The target is the S23 ribosomal protein from Cyanophyceae.

Target sequence: MSQFLTRKQRYIIDQLPIRLGGIAANLARVNSFGKNPKNSKLVASLLRESAWFIEWSAPDTSLEFALELVEIQRQIVRWLADWSRIWNDELEREIVLAKSQNWSESLLIRSGLLEP

Starting binder, a nanobody numbered sequentially along its chain: QVQLQESGGGLVQAGGSLRLSCAASGRTSSNKAMGWFRQAPGKEREFVATINLSGGSTYYTDSVKGRFTISRDNAKNTVYLQMNSLKPDDTAVYYCAAAPVPFIYGTPARFYDYWGQGTQVTVSS

All structures and outcomes here are computed predictions, and none has been tested by experiment.

## Mutant 1: Asp113Trp

Q: The binder's Asp113, in CDR3, packs against the target's Arg29 and forms a salt bridge with it. What happens to binding if we introduce Asp113Trp?

A: Predicted binding drops sharply, and the mutant has no reliable docked position. Tryptophan is bulky and uncharged, so the likely cost is the lost charge pairing, perhaps with some crowding.

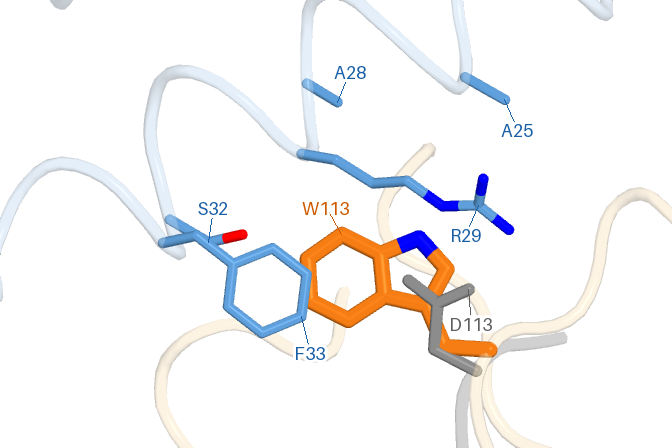
Asp113Trp near the target's Arg29 and Phe33, with the old side chain in gray, the new one in orange and target residues in blue. Each close-up shows one of several predicted models, with close polar atoms joined by dashes; a bond that most other predictions lack is treated as absent in the text.

## Mutant 2: Pro108Ser

Q: The binder's Pro108, in CDR3, rests against the target's Ile18. Does Pro108Ser improve complementarity?

A: No, predicted binding worsens. Ser108 makes no lasting contact, and the binder's Tyr105 shifts its packing from the target's Glu115 to Pro17. Proline probably offers both a nonpolar surface for Ile18 and a stiffer loop.

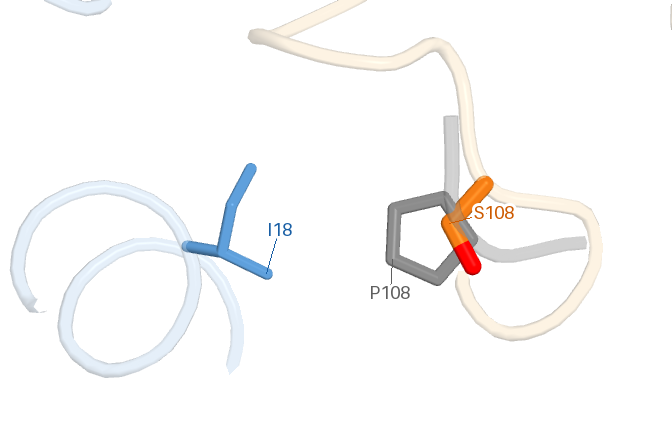
Pro108Ser beside the target's Ile18.

## Mutant 3: Val101Ala

Q: The binder's Val101, in CDR3, lies against the target's Ala25 and Leu108. Does Val101Ala strengthen the binder's hold?

A: No, predicted binding stays roughly where it was. Ala101 only grazes the target's Ala28, Ser104 and Leu108, while the binder's Phe103 now packs against Ala25, which may offset the loss. The current lead keeps valine.

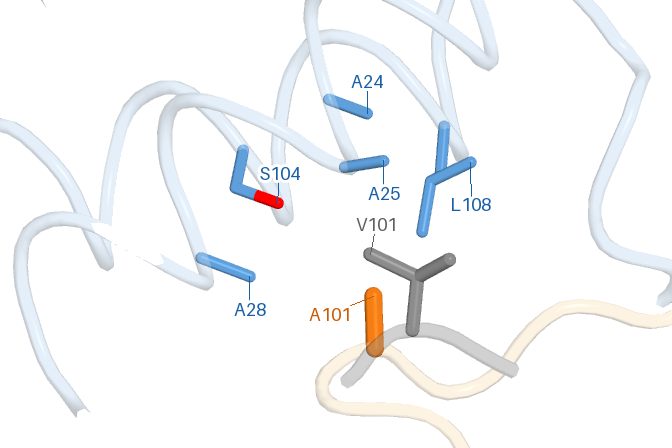
Val101Ala with the target's Ala25, Ala28, Ser104 and Leu108.

## Mutant 4: Phe111Asn

Q: The binder's Phe111, in CDR3, covers the target's Ile18, Gly21 and Gly22, and makes a backbone hydrogen bond to Arg29. What is the net effect of Phe111Asn?

A: A large net loss in predicted binding, with no dependable pose. Glycines leave a flat, open patch on a helix where an aromatic ring can lie close. Small, polar asparagine probably cannot cover it.

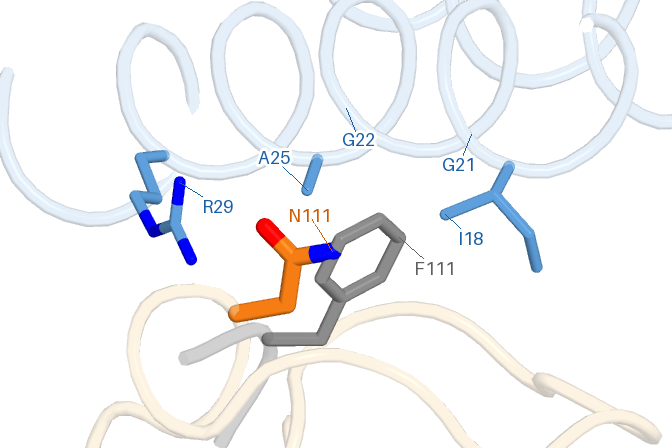
Phe111Asn over the target's Ile18, Gly21 and Gly22.

## Mutant 5: Asp113Tyr

Q: Asp113Tyr puts a phenol ring in place of the binder carboxylate that pairs with the target's Arg29. Keep or toss?

A: Toss; predicted binding is far worse, and the binder's placement becomes uncertain. Tyrosine can form hydrogen bonds and stack against arginine, but neither ability appears to replace the negative charge.

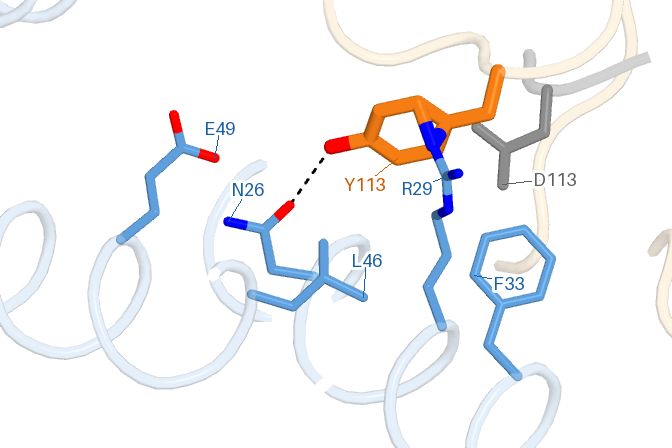
Asp113Tyr with the target's Asn26, Arg29, Phe33, Leu46 and Glu49.

## Mutant 6: Asp113Leu

Q: Asp113Leu swaps the binder's salt-bridge partner for the target's Arg29 for a nonpolar side chain of similar shape. Does binding go up, down or stay flat?

A: Down, and steeply, in the prediction, again without a trustworthy pose. Leucine is much smaller than tryptophan or tyrosine, so bulk alone is an unlikely explanation. All three remove the charge, which points to the salt bridge.

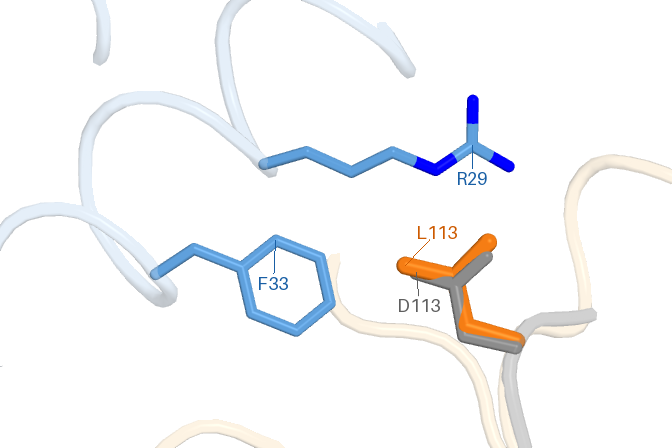
Asp113Leu laid onto the earlier design's pose, beside the target's Arg29 and Phe33.

## Mutant 7: Phe111Ile

Q: Suppose we introduce Phe111Ile, so the binder residue covering the target's Ile18, Gly21 and Gly22 stays hydrophobic but loses its ring. What happens to binding?

A: Predicted binding decreases greatly, and no convincing complex emerges. Taken with the asparagine mutant, this suggests that hydrophobicity is not enough and that the patch needs the reach and flat face of phenylalanine.

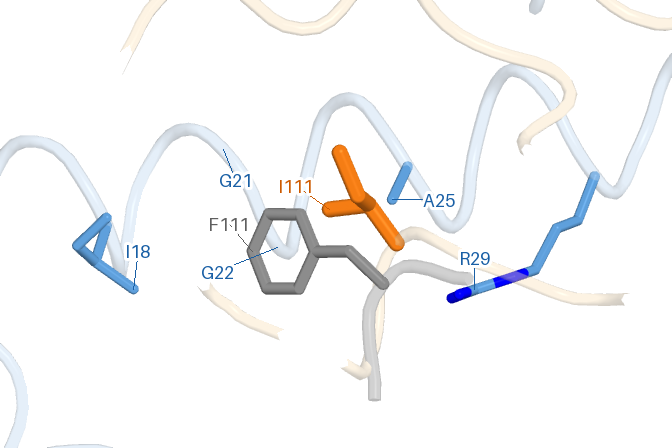
Phe111Ile laid onto the earlier design's pose, near the target's Ile18, Gly21 and Gly22.

## Mutant 8: Ser30Asp

Q: The binder's Ser30, in CDR1, just brushes the target's Ser32. Does Ser30Asp improve the match between the surfaces?

A: Yes, predicted binding improves. Asp30 packs against Ser32, hydrogen-bonds to it and forms a salt bridge with the target's Lys35. These gains seem to outweigh the loss of the binder's Tyr105 packing against the target's Leu113 and Glu115. This mutant becomes the current lead.

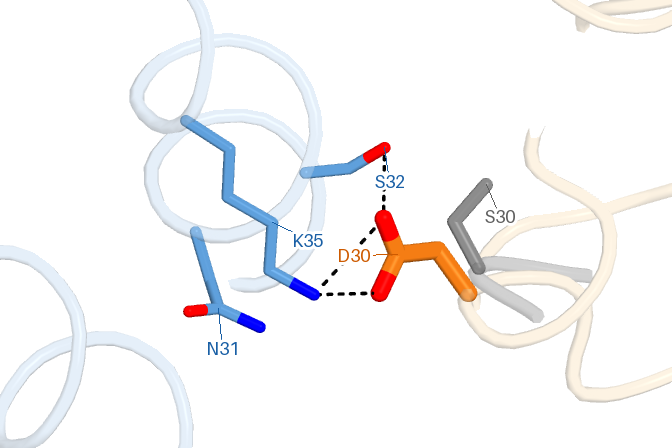
Ser30Asp with the target's Asn31, Ser32 and Lys35.

## Mutant 9: Arg110Tyr

Q: In the current lead, the binder's Arg110, in CDR3, forms a salt bridge with the target's Asp14. Does Arg110Tyr tighten the grip?

A: No, binding is predicted to weaken. Tyr110 hydrogen-bonds to Asp14 and makes a backbone hydrogen bond to the target's Arg29, and the binder's Tyr105 regains its packing against the target's Leu113. The ring may suit this spot less well than a flexible arginine, though the contacts do not settle the cause. Arginine stays.

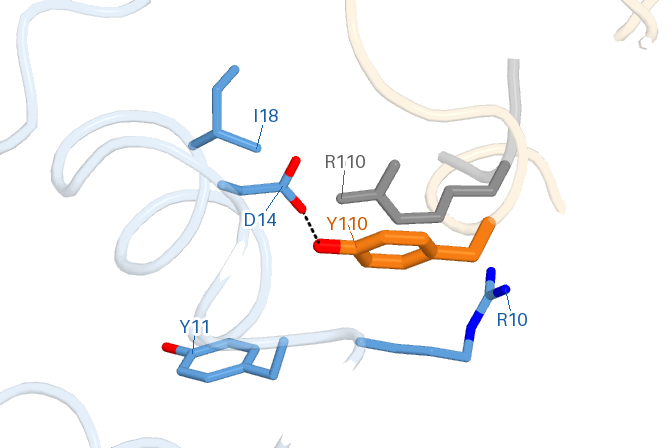
Arg110Tyr with the target's Arg10, Tyr11, Asp14 and Ile18.

## Mutant 10: Pro100Leu

Q: The binder's Pro100, in CDR3, packs against the target's Arg29. What is the net effect when the current lead takes on Pro100Leu?

A: A large net gain in predicted binding. Leu100 keeps the Arg29 contact and also reaches the target's Ala28, Ser32 and Phe33. The longer nonpolar side chain probably fills space along this helix that proline leaves open. The current lead now carries Ser30Asp and Pro100Leu.

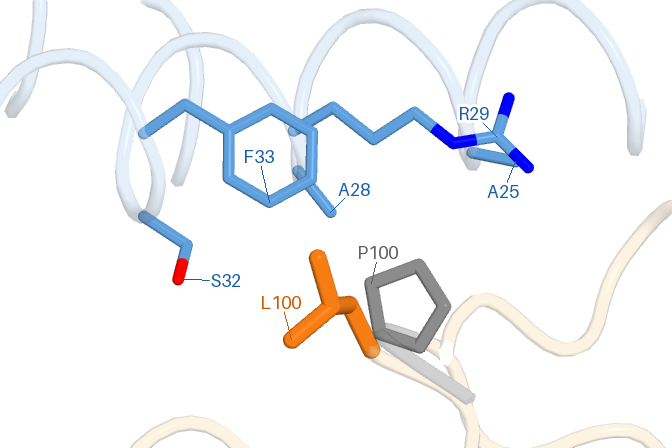
Pro100Leu against the target's Ala28, Arg29, Ser32 and Phe33.

## Mutant 11: Arg110Ser

Q: The binder's Arg110 now has both its salt bridge to the target's Asp14 and a backbone hydrogen bond to Arg29. Arg110Ser: keep or toss?

A: Either, since predicted binding is about the same. Ser110 loses the salt bridge and retains the backbone bond. The pairing with Asp14 therefore looks dispensable, at least with Leu100 present. The current lead keeps arginine.

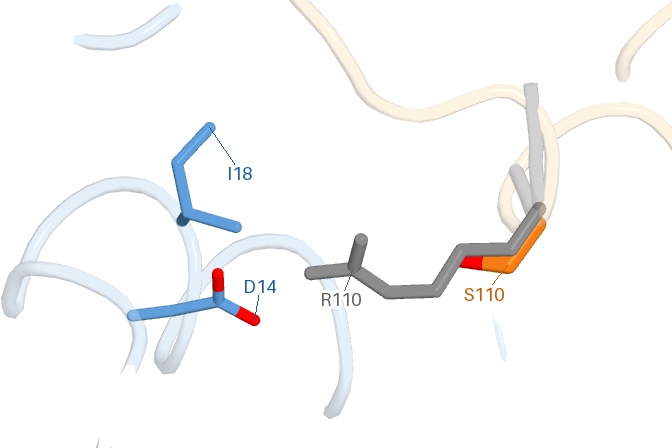
Arg110Ser near the target's Asp14 and Ile18.

## Mutant 12: Phe103Trp

Q: The binder's Phe103, in CDR3, makes only glancing contact with the target's Leu113. Up, down or flat: how does Phe103Trp affect binding?

A: Flat, by prediction. Trp103 finds no consistent contact with the target, so the larger ring apparently adds no useful packing. Phenylalanine stays.

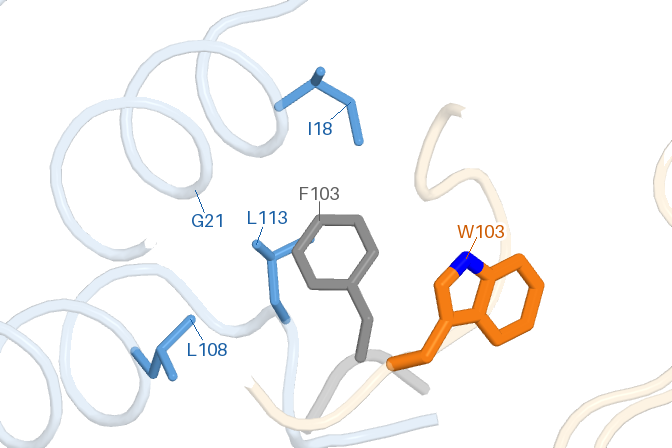
Phe103Trp with the target's Ile18, Gly21, Leu108 and Leu113.

## Mutant 13: Arg110Gln

Q: Arg110Gln places a neutral amide where the binder pairs with the target's Asp14 and makes a backbone bond to Arg29. What happens to binding?

A: Predicted binding falls a long way. Gln110 keeps the backbone bond and loses the salt bridge, just as serine does. Since serine is tolerated, the missing charge cannot be the whole story, and the contacts leave the difference unexplained.

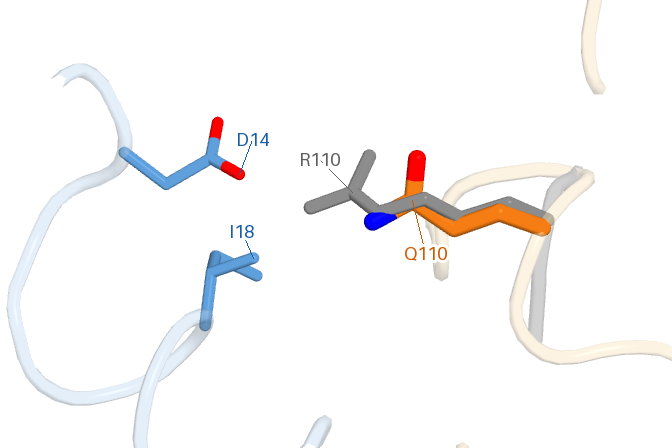
Arg110Gln near the target's Asp14 and Ile18.

## Mutant 14: Leu100Asp

Q: The binder's Leu100 sits against the target's Ala28, Arg29, Ser32 and Phe33. Does Leu100Asp improve complementarity?

A: No, predicted binding is much worse. Asp100 hydrogen-bonds to Ser32 but gives up leucine's packing, and the binder's Asp30 loses its own hydrogen bond to that serine. Despite the nearby Arg29, this site seems to favor nonpolar bulk over negative charge. Leucine stays.

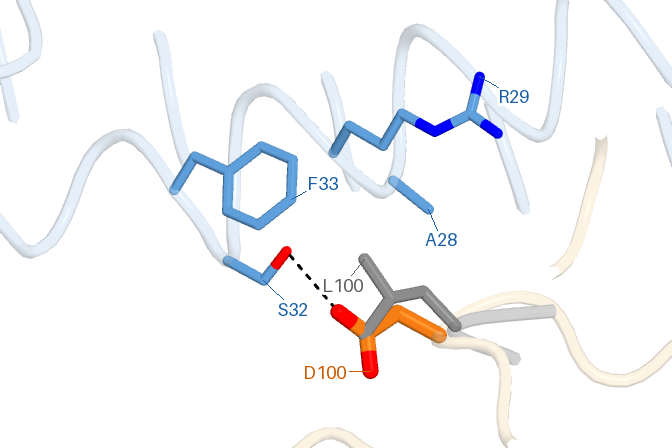
Leu100Asp with the target's Ala28, Arg29, Ser32 and Phe33.

## Mutant 15: Tyr114Val

Q: The binder's Tyr114, in CDR3, lightly touches the target's Ser32 and Phe33. Does Tyr114Val strengthen the binder's hold?

A: No, binding is predicted to be far weaker. Val114 has no stable contact with the target. The light contacts lost hardly account for so large a drop, so tyrosine may also support the shape of CDR3.

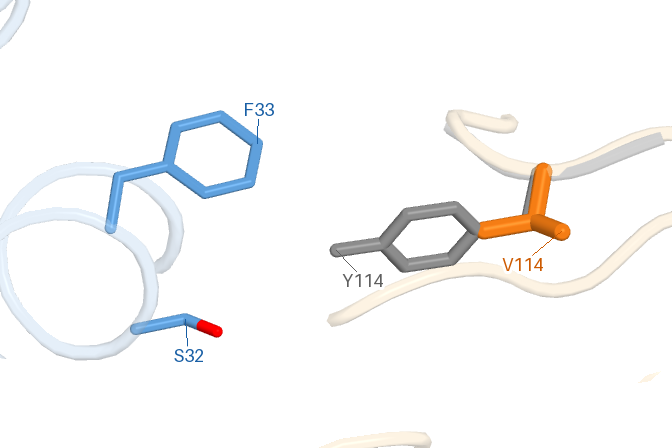
Tyr114Val near the target's Ser32 and Phe33.

## What this target wants

The best design overall carries Ser30Asp and Pro100Leu. Its interface is modelled with confidence, and its predicted binding is far better than that of the starting nanobody.

Final sequence: QVQLQESGGGLVQAGGSLRLSCAASGRTSDNKAMGWFRQAPGKEREFVATINLSGGSTYYTDSVKGRFTISRDNAKNTVYLQMNSLKPDDTAVYYCAAALVPFIYGTPARFYDYWGQGTQVTVSS

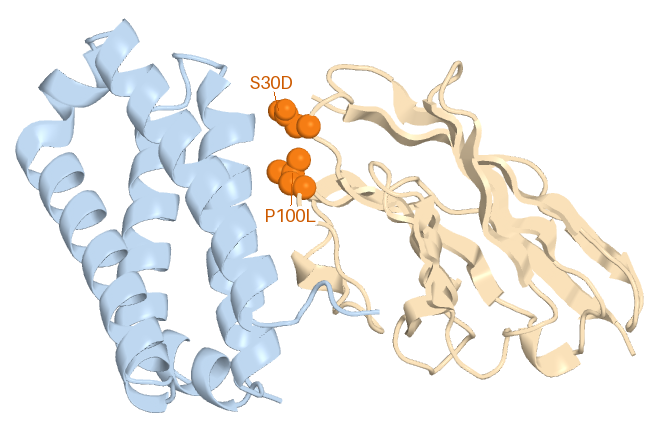
The whole final complex, with the target in pale blue, the binder in pale orange and the side chains that differ from the start as orange spheres.

The predictions favor a binder that combines close packing with well-placed negative charges along the target's helical surface from Ile18 to Lys35. They favor aspartate at binder position 113, paired with the target's Arg29, and aspartate at binder position 30, meeting Ser32 and Lys35. For packing, they favor the binder's Phe111 over Ile18, Gly21 and Gly22, its Leu100 against Ala28, Arg29, Ser32 and Phe33, and its Pro108 on Ile18. Tyr114 is worth retaining despite its light contact.

The binder's Val101, Pro102 and Ile104 add nonpolar contact with the target's Leu108, Leu114 and Leu113, though only Val101 is varied here. Alanine at binder position 101, tryptophan at 103 and serine at 110 are tolerated without predicted gain.

On the binder, the predictions argue against uncharged hydrophobic replacements for Asp113, smaller nonaromatic residues at 111 or 114, aspartate at 100, serine at 108, and tyrosine or glutamine at 110.